Engineer: The starting design is an antibody Fv against a DUF4332 domain-containing protein from unclassified Chloroflexota.

Target: MDGLDRLPPRAGGSAAADVRIRALAVWPGLDRKKLARTCGDPVRVARLVERRTALPRESIIGILEGRS

Starting design: VH: QVQLVQSGGEVKKPGASVKVSCKASGYTLLLYAMSWVRQAPGQGLEWMGWIFAGAGNTNYEQKFQGRVTMTTDTSTGTAYMELRSLTSDDTAVYYCARLEFTVSDGALLLLMDVWGQGTTVTVSS VL: DIQLTQSPDSLAVSLGERATINCKSSQSLSDSSSGKDPLAWYQQKPGQPPKLLIYWASTRASGVPDRFSGSGSGTDFTLTISSLQAEDVAVYYCQQSYGTTITFGGGTKVDIK

The two are predicted to dock like this:
């Protein structure tokens, strides 16, 4: 099995794929179809994640974008 | 400068628990995972698990499921690893290490770029 | 689960000579779309914590001398020290992170002959 479970193809390029890969690595219980529908937009992905953590949205986006 | 400073060595009896602390400085603990790795005397490195500090999500190695609890206190920048029901087989140096979730070309790599100095835990009857 | 087997368990190499360390994975580590391998190498000197040397199988970490190089893909990986120095006496570990779990190889002790 390659790293994470295979994600369906998406528009949005490699940066969008990176966001989705990080999201699933940190929050493996995310719904893969809903995650795919975000097209890797960090704000849309953060909306999915907000229900699973008490973190503020800006921190979630920081994690998703790989920024310190 | 990024640093991880661990609590001092401990001597424990079988059946007890140990809680090792790891104080992070020089970076935003919230945005990284912390990995815990141990090394028994004369032996290799053994990964125990990681916690994503801000999210609180954990991934424990199967061997330690049910015996280990990893937590963070983001207000103090400190990570903790508690190991319960100790036996002499748990005698080891315990390391914390900052774990980076690195993604390149759609591939994921977890790497430990900064390590604490280690905490020696001795379990003797 | 993925097992990493290092060989040899130990080696002795004369100063200035080449040291070669192998790491074999029980299954391919390569990412199916990119071909990238989530494999890293660490150096541990006596009494010290491990230090990151190589990641993505062949990328040298910051500050690591260019005598250290990594190669290989899939299941077979190699760490090479092209001209062994006295300060390179250490135990070397490979590490994989396929699927967000981490496994270390058993280590290879490098000494001066």
């Amino acid at each position: 099995m390659d790293g994470l479970d295979r994600l369906p193809p998406r528009a949005g390029g490699s940066a969008a794929a990176d966001v989705r890969i990080r999201a699933l690595a940190v929050w493996p219980g995310l719904d893969r179809k809903k995650l795919a529908r975000t097209c890797g937009d960090p704000v849309r992905v953060a909306r999915l994640v907000e229900r699973r953590t008490a973190l503020p949205r800006e921190s979630i986006i920081g994690i998703l974008e790989g920024r310190s | 400068q990024v640093q991880l400073v661990q609590s001092g060595g401990e001597v424990k009896k079988p059946g007890a628990s140990v809680k090792v602390s790891c104080k992070a400085s020089g970076y935003t603990l919230l945005l990284y995972a912390m990995s815990w790795v141990r090394q028994a005397p004369g032996q290799g490195l053994e990964w125990m698990g990681w916690i994503f500090a801000g999210a609180g999500n954990t991934n424990y190695e199967q061997k330690f499921q049910g015996r280990v609890t990893m937590t963070t206190d983001t207000s103090t920048g400190t990570a903790y690893m508690e190991l319960r029901s100790l036996t002499s087989d748990d005698t080891a140096v315990y390391y914390c290490a900052r774990l980076e979730f690195t993604v390149s070309d759609g591939a994921l790599l977890l790497l430990m770029d900064v390590w604490g100095q280690g905490t020696t835990v001795t379990v003797s009857s | 689960d993925i097992q990493l087997t290092q060989s040899p368990d130990s080696l002795a190499v004369s100063l200035g000579e080449r040291a070669t360390i192998n790491c074999k994975s029980s299954q391919s580590l390569s990412d199916s779309s990119s071909g990238k391998d989530p494999l890293a190498w660490y150096q541990q000197k006596p009494g010290q914590p491990p230090k990151l040397l190589i990641y993505w199988a062949s990328t040298r970490a910051s500050g690591v001398p260019d005598r250290f190089s990594g190669s290989g893909s899939g299941t077979d990986f190699t760490l090479t020290i092209s001209s062994l120095q006295a300060e390179d006496v250490a135990v070397y570990y490979c590490q994989q992170s396929y699927g967000t779990t981490i496994t270390f190889g058993g280590g290879t002790k490098v000494d001066i002959k």

How does it sit?

Analyst: Every structure and outcome here is computed, not measured. Binder residues are marked HC (heavy chain) or LC (light chain), numbered sequentially along each chain; unmarked residues are the target's.

HC Phe101, HC Val103, HC Leu108 and LC Thr100 cover a helix from Asp18 to Val26. In CDR-H2, HC Phe52, HC Ala55 and HC Asn57 meet Val26, Trp27 and Ile63. CDR-H1 lies against Gly62 and Ser68, and the light chain also reaches Asp2.

Engineer: What happens with asparagine in place of HC Gly54?

Analyst: The modelled interface deteriorates sharply. This CDR-H2 glycine only grazes Leu55, yet with asparagine the binder has no reliable placement. The loop may need glycine's small size or backbone flexibility.

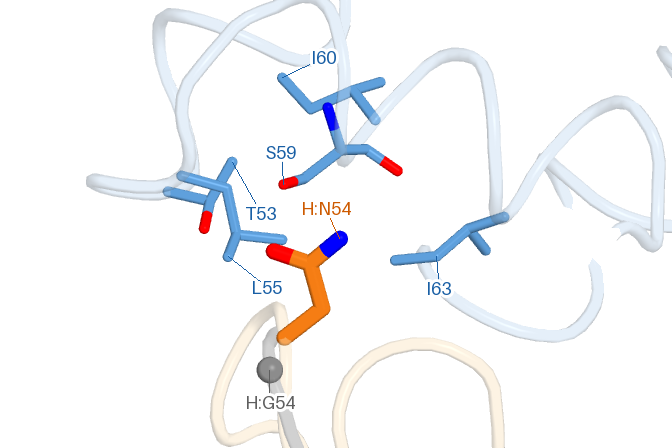
Asparagine in place of HC Gly54, overlaid on the earlier pose near Thr53, Leu55 and Ile63, with the old residue gray, the new orange and the target blue. The close-ups each come from a single predicted structure, whose polar contacts are dashed; the text counts only contacts that most of the models share.

Engineer: And phenylalanine in place of HC Gly54, with isoleucine in place of LC Ser32?

Analyst: The pair is predicted to be very damaging, leaving the pose uncertain. The ring may crowd CDR-H2, while isoleucine cannot make the CDR-L1 serine's hydrogen bond to Asp2. Either could be responsible.

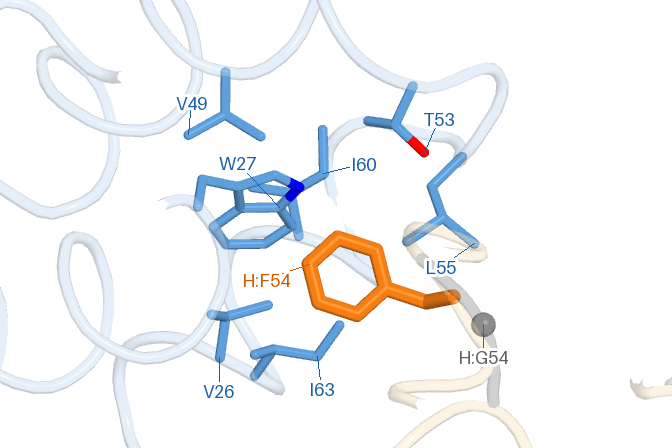
Phenylalanine in place of HC Gly54, overlaid on the earlier pose near Trp27, Leu55 and Ile63.

Engineer: What about serine in place of HC Phe52, and tyrosine in place of LC Gly99?

Analyst: The calculation strongly disfavors them and finds no convincing pose. The CDR-L3 glycine has no stable contact, but the phenylalanine covers Val26 and Ile63. Losing that hydrophobic cover is a plausible, unisolated cause.

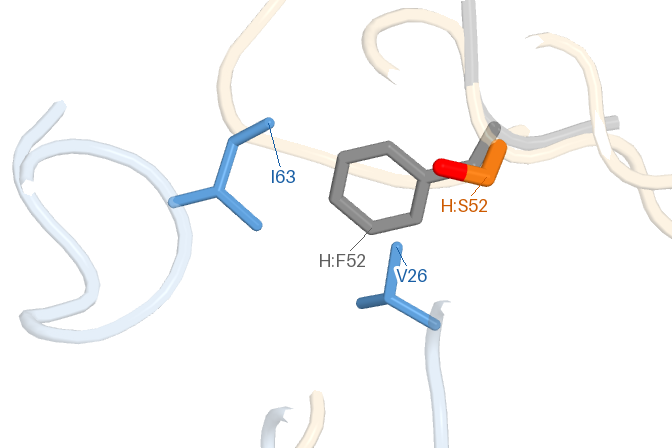
Serine in place of HC Phe52, with Val26 and Ile63.

Engineer: Isoleucine in place of HC Asn57, plus tyrosine in place of HC Asp105?

Analyst: This design is predicted to bind more weakly, and its placement is unreliable. Isoleucine's side chain cannot reproduce the asparagine's hydrogen bond to the Val26 backbone. The aspartate, in CDR-H3, only brushes Asp18.

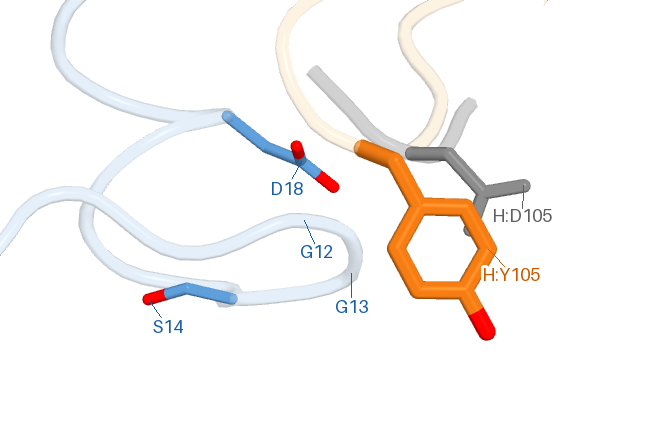
Tyrosine in place of HC Asp105, near Ser14 and Asp18.

Engineer: How does lysine in place of LC Gly99 fare?

Analyst: It is predicted to be tolerated, with no real gain. Neither residue contacts the target consistently, so the starting design remains the working design.

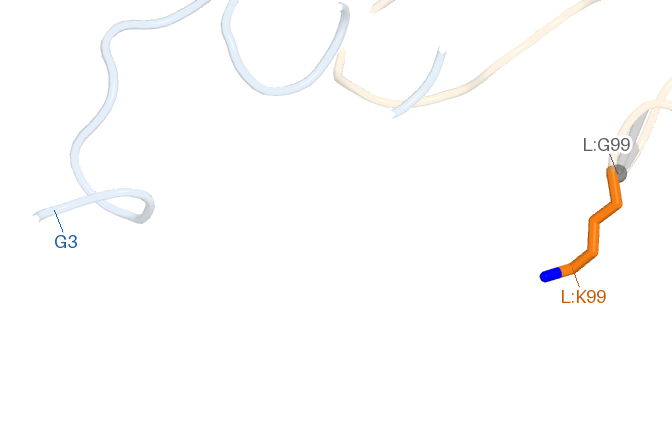
Lysine in place of LC Gly99, with Gly3.

Engineer: And aspartate in place of HC Leu31?

Analyst: That is predicted to weaken binding greatly. The CDR-H1 leucine rests on Gly62 and Ser68, whereas aspartate yields no dependable pose. Partly burying a charge there is probably costly.

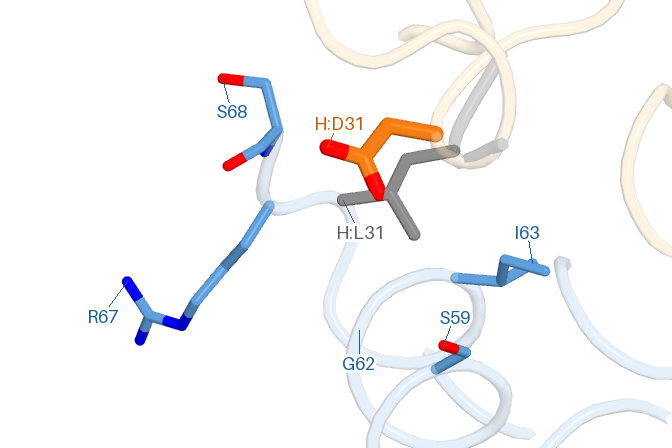
Aspartate in place of HC Leu31, overlaid on the earlier pose near Gly62, Ile63 and Ser68.

Engineer: What of isoleucine in place of HC Thr102, with alanine in place of HC Val103?

Analyst: The modelled interface improves, and both enter the working design. Isoleucine skims Arg22, where threonine had no lasting contact. Alanine keeps only Asp18 of the valine's contacts with Asp18, Ile21 and Arg22, but HC Asp105 and HC Gly106 gain backbone hydrogen bonds to Asp18. Less bulk may let CDR-H3 settle closer, though the mutations share the credit.

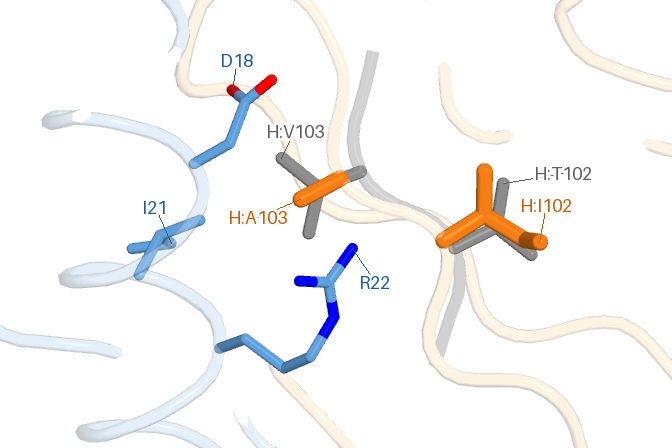
Isoleucine in place of HC Thr102 and alanine in place of HC Val103, with Asp18, Ile21 and Arg22.

Engineer: What does arginine in place of HC Tyr32 do?

Analyst: It is predicted to strengthen binding and joins the working design. Arginine keeps the tyrosine's contact with Ser68 and adds a hydrogen bond to the Arg67 backbone, while HC Leu31 gains Ile63. A long, flexible donor seems to suit the target's C-terminal end.

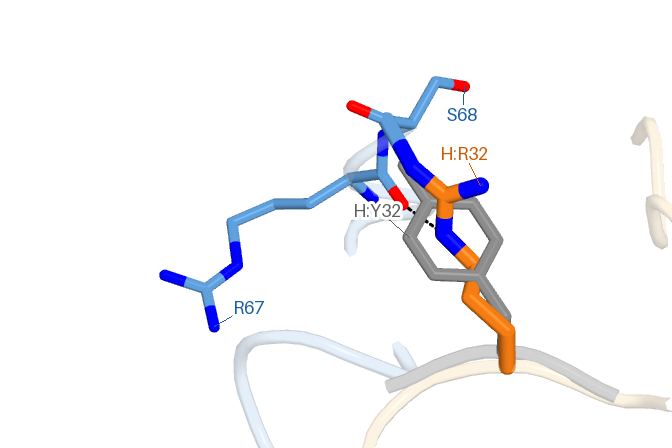
Arginine in place of HC Tyr32, with Arg67 and Ser68.

Engineer: Valine in place of HC Leu31, together with arginine in place of HC Gly106?

Analyst: The calculation disfavors this design. Valine touches Ser59 and Ile63, as the leucine now does. Arginine keeps the backbone bond to Asp18 and adds Ala17, so the contacts don't explain the decline.

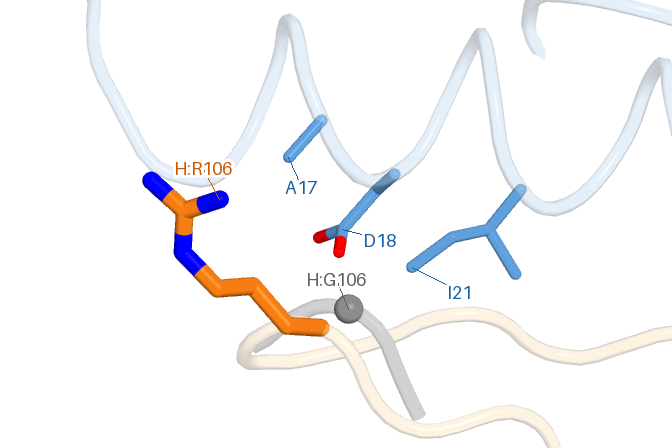
Arginine in place of HC Gly106, with Ala17, Asp18 and Ile21.

Engineer: And isoleucine in place of HC Gly106, with methionine in place of LC Thr100?

Analyst: Together they are predicted to be highly damaging. Methionine retains Ala25, but isoleucine loses the bond to Asp18 and merely grazes Ile21. The binder shifts, parting HC Arg32 from Ser68 and HC Phe101 from Val26. Added bulk at either site could be the cause.

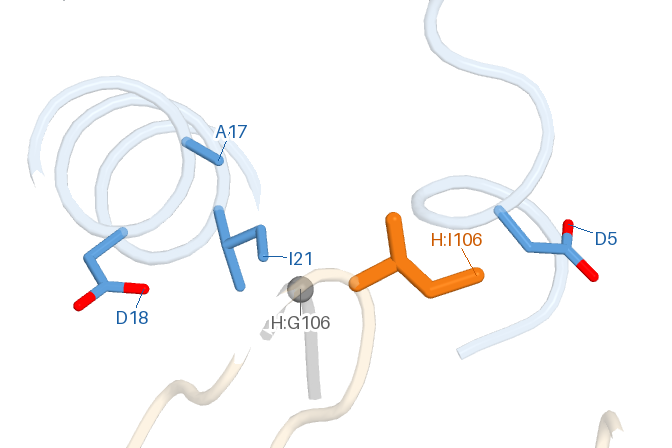
Isoleucine in place of HC Gly106, with Ala17, Asp18 and Ile21.

Engineer: What about asparagine in place of HC Leu31?

Analyst: The modelled interface deteriorates. Asparagine keeps Ser59 and Ile63 and even hydrogen-bonds to Ser59, but HC Ala55 loses Trp27. The new bond apparently cannot make up for leucine's nonpolar surface.

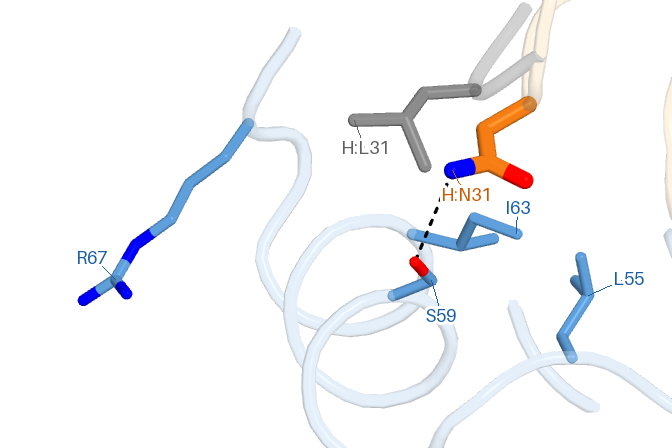
Asparagine in place of HC Leu31, with Ser59 and Ile63.

Engineer: And tryptophan in place of HC Gly56?

Analyst: This design is predicted to bind more tightly and becomes the working design. Glycine offered no stable contact, whereas the indole lies against Arg52, Thr53 and Ala54. Backbone hydrogen bonds form from HC Gly54 to Thr53 and from HC Ala55 to Trp27, and HC Leu31 trades Ser59 and Ile63 for Leu55. The broad ring probably anchors CDR-H2 on this target loop.

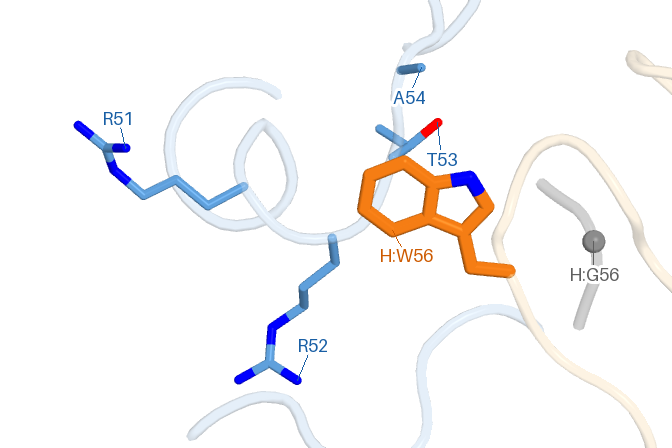
Tryptophan in place of HC Gly56, with Arg52, Thr53 and Ala54.

Engineer: How about lysine in place of HC Leu30?

Analyst: It is predicted to be neutral, so leucine stays. Both residues touch Leu55 from CDR-H1, lysine presumably through its hydrocarbon stem.

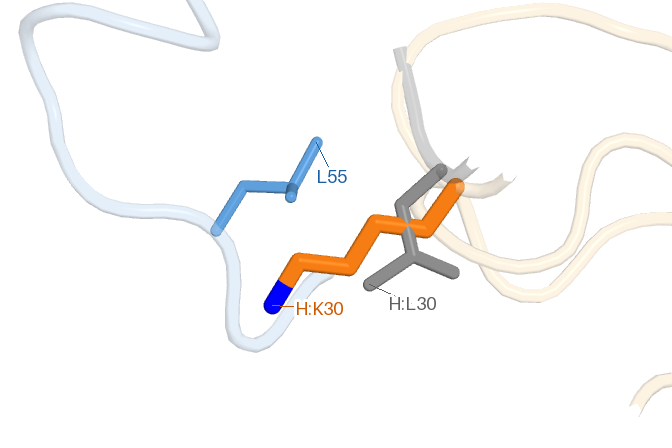
Lysine in place of HC Leu30, with Leu55.

Engineer: Lysine in place of HC Ala55, and threonine in place of HC Trp56?

Analyst: They are predicted to weaken binding severely. Lysine loses the alanine's packing and backbone bond with Trp27, and threonine only brushes Arg52. The pose moves, and HC Gly54 releases Thr53. Both mutations remove contacts, so neither can be singled out.

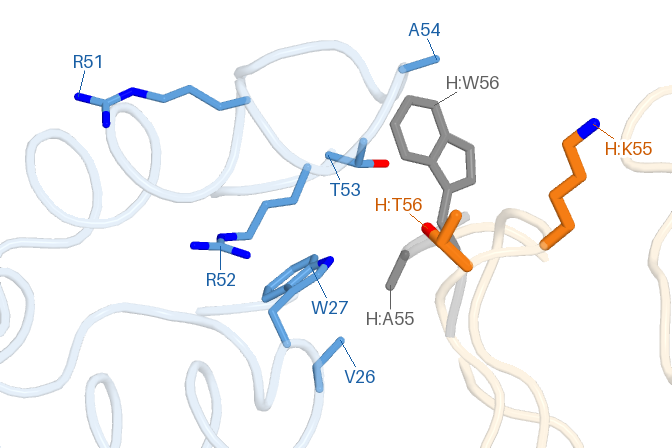
Lysine in place of HC Ala55 and threonine in place of HC Trp56, with Trp27, Arg52, Thr53 and Ala54.

Engineer: What happens with isoleucine in place of HC Ala103?

Analyst: It is heavily disfavored by the calculation. Isoleucine reaches Ile21 and Arg22 as well as Asp18, but the binder shifts. HC Phe101 loses its backbone bond to Arg22, and HC Asp105 loses hydrogen bonds to Ser14 and Asp18. As with the original valine, a branched side chain seems to hold the loop off the helix.

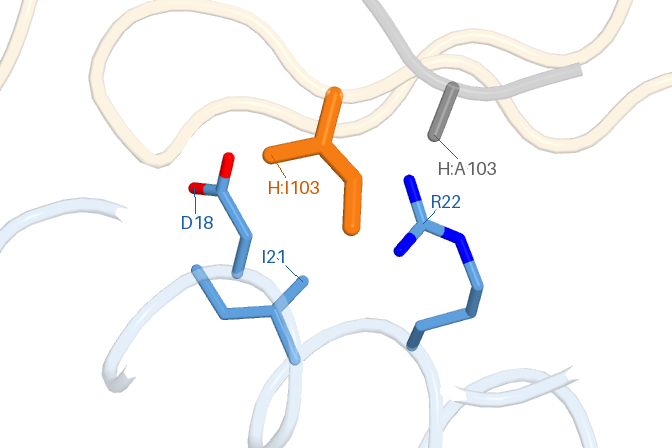
Isoleucine in place of HC Ala103, with Asp18, Ile21 and Arg22.

Engineer: And tyrosine in place of HC Asp105, by itself?

Analyst: The predicted binding is about unchanged, and aspartate stays. Tyrosine swaps hydrogen bonding with Ser14 for packing and keeps the backbone bond to Asp18. That hints that replacing HC Asn57 caused the earlier pair's setback, though the surrounding design has since changed.

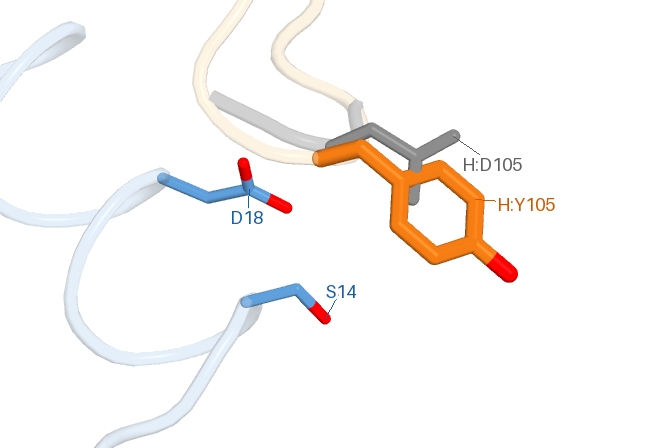
Tyrosine in place of HC Asp105, with Ser14 and Asp18.

Engineer: What about phenylalanine in place of HC Leu30?

Analyst: That is predicted to be damaging. The ring keeps Leu55 and adds Ala54, but HC Leu31 loses Leu55. A rigid ring may displace its neighbor where leucine and lysine do not.

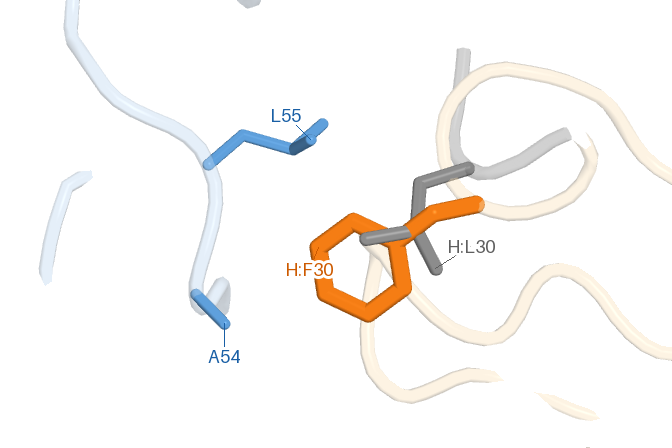
Phenylalanine in place of HC Leu30, with Ala54 and Leu55.

Engineer: Which design comes out best overall?

Analyst: The working design, with HC Arg32, HC Trp56, HC Ile102 and HC Ala103. It is predicted to bind far more tightly than the start, and its modelled interface is confident.

Final design: VH: QVQLVQSGGEVKKPGASVKVSCKASGYTLLLRAMSWVRQAPGQGLEWMGWIFAGAWNTNYEQKFQGRVTMTTDTSTGTAYMELRSLTSDDTAVYYCARLEFIASDGALLLLMDVWGQGTTVTVSS VL: DIQLTQSPDSLAVSLGERATINCKSSQSLSDSSSGKDPLAWYQQKPGQPPKLLIYWASTRASGVPDRFSGSGSGTDFTLTISSLQAEDVAVYYCQQSYGTTITFGGGTKVDIK

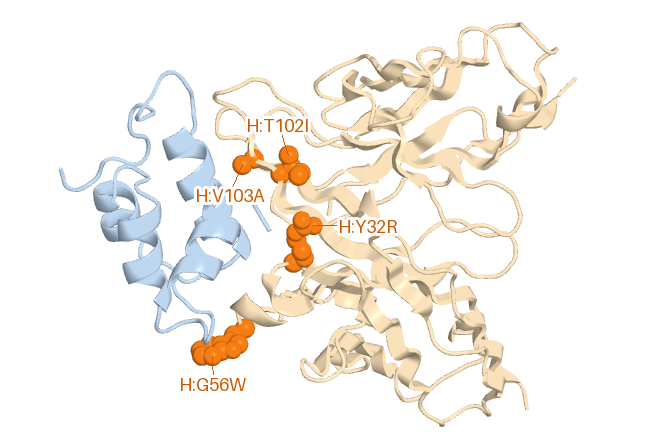
The whole final complex, with the target pale blue, the binder pale orange and side chains that differ from the start as orange spheres.

Engineer: So what does this target want from a binder?

Analyst: The predictions favor a heavy-chain grip combining aromatic packing with backbone hydrogen bonds. In CDR-H2, that means HC Trp56 on the Arg52 to Ala54 loop, HC Phe52 over Val26 and Ile63, a hydrogen-bonding HC Asn57, and small residues at HC 54 and HC 55. CDR-H3 does best with HC Phe101 on Ala25 and Val26, alanine at HC 103 and probably glycine at HC 106, letting its backbone reach Asp18. In CDR-H1, they favor nonpolar HC Leu31 and arginine at HC 32, near Ser68.

They disfavor aspartate or asparagine at HC 31, phenylalanine at HC 30, and added bulk at HC 54 or HC 103. Lysine at HC 30 or LC 99 and tyrosine at HC 105 make little difference. Extra contacts appear to help only when the neighboring residues stay well seated.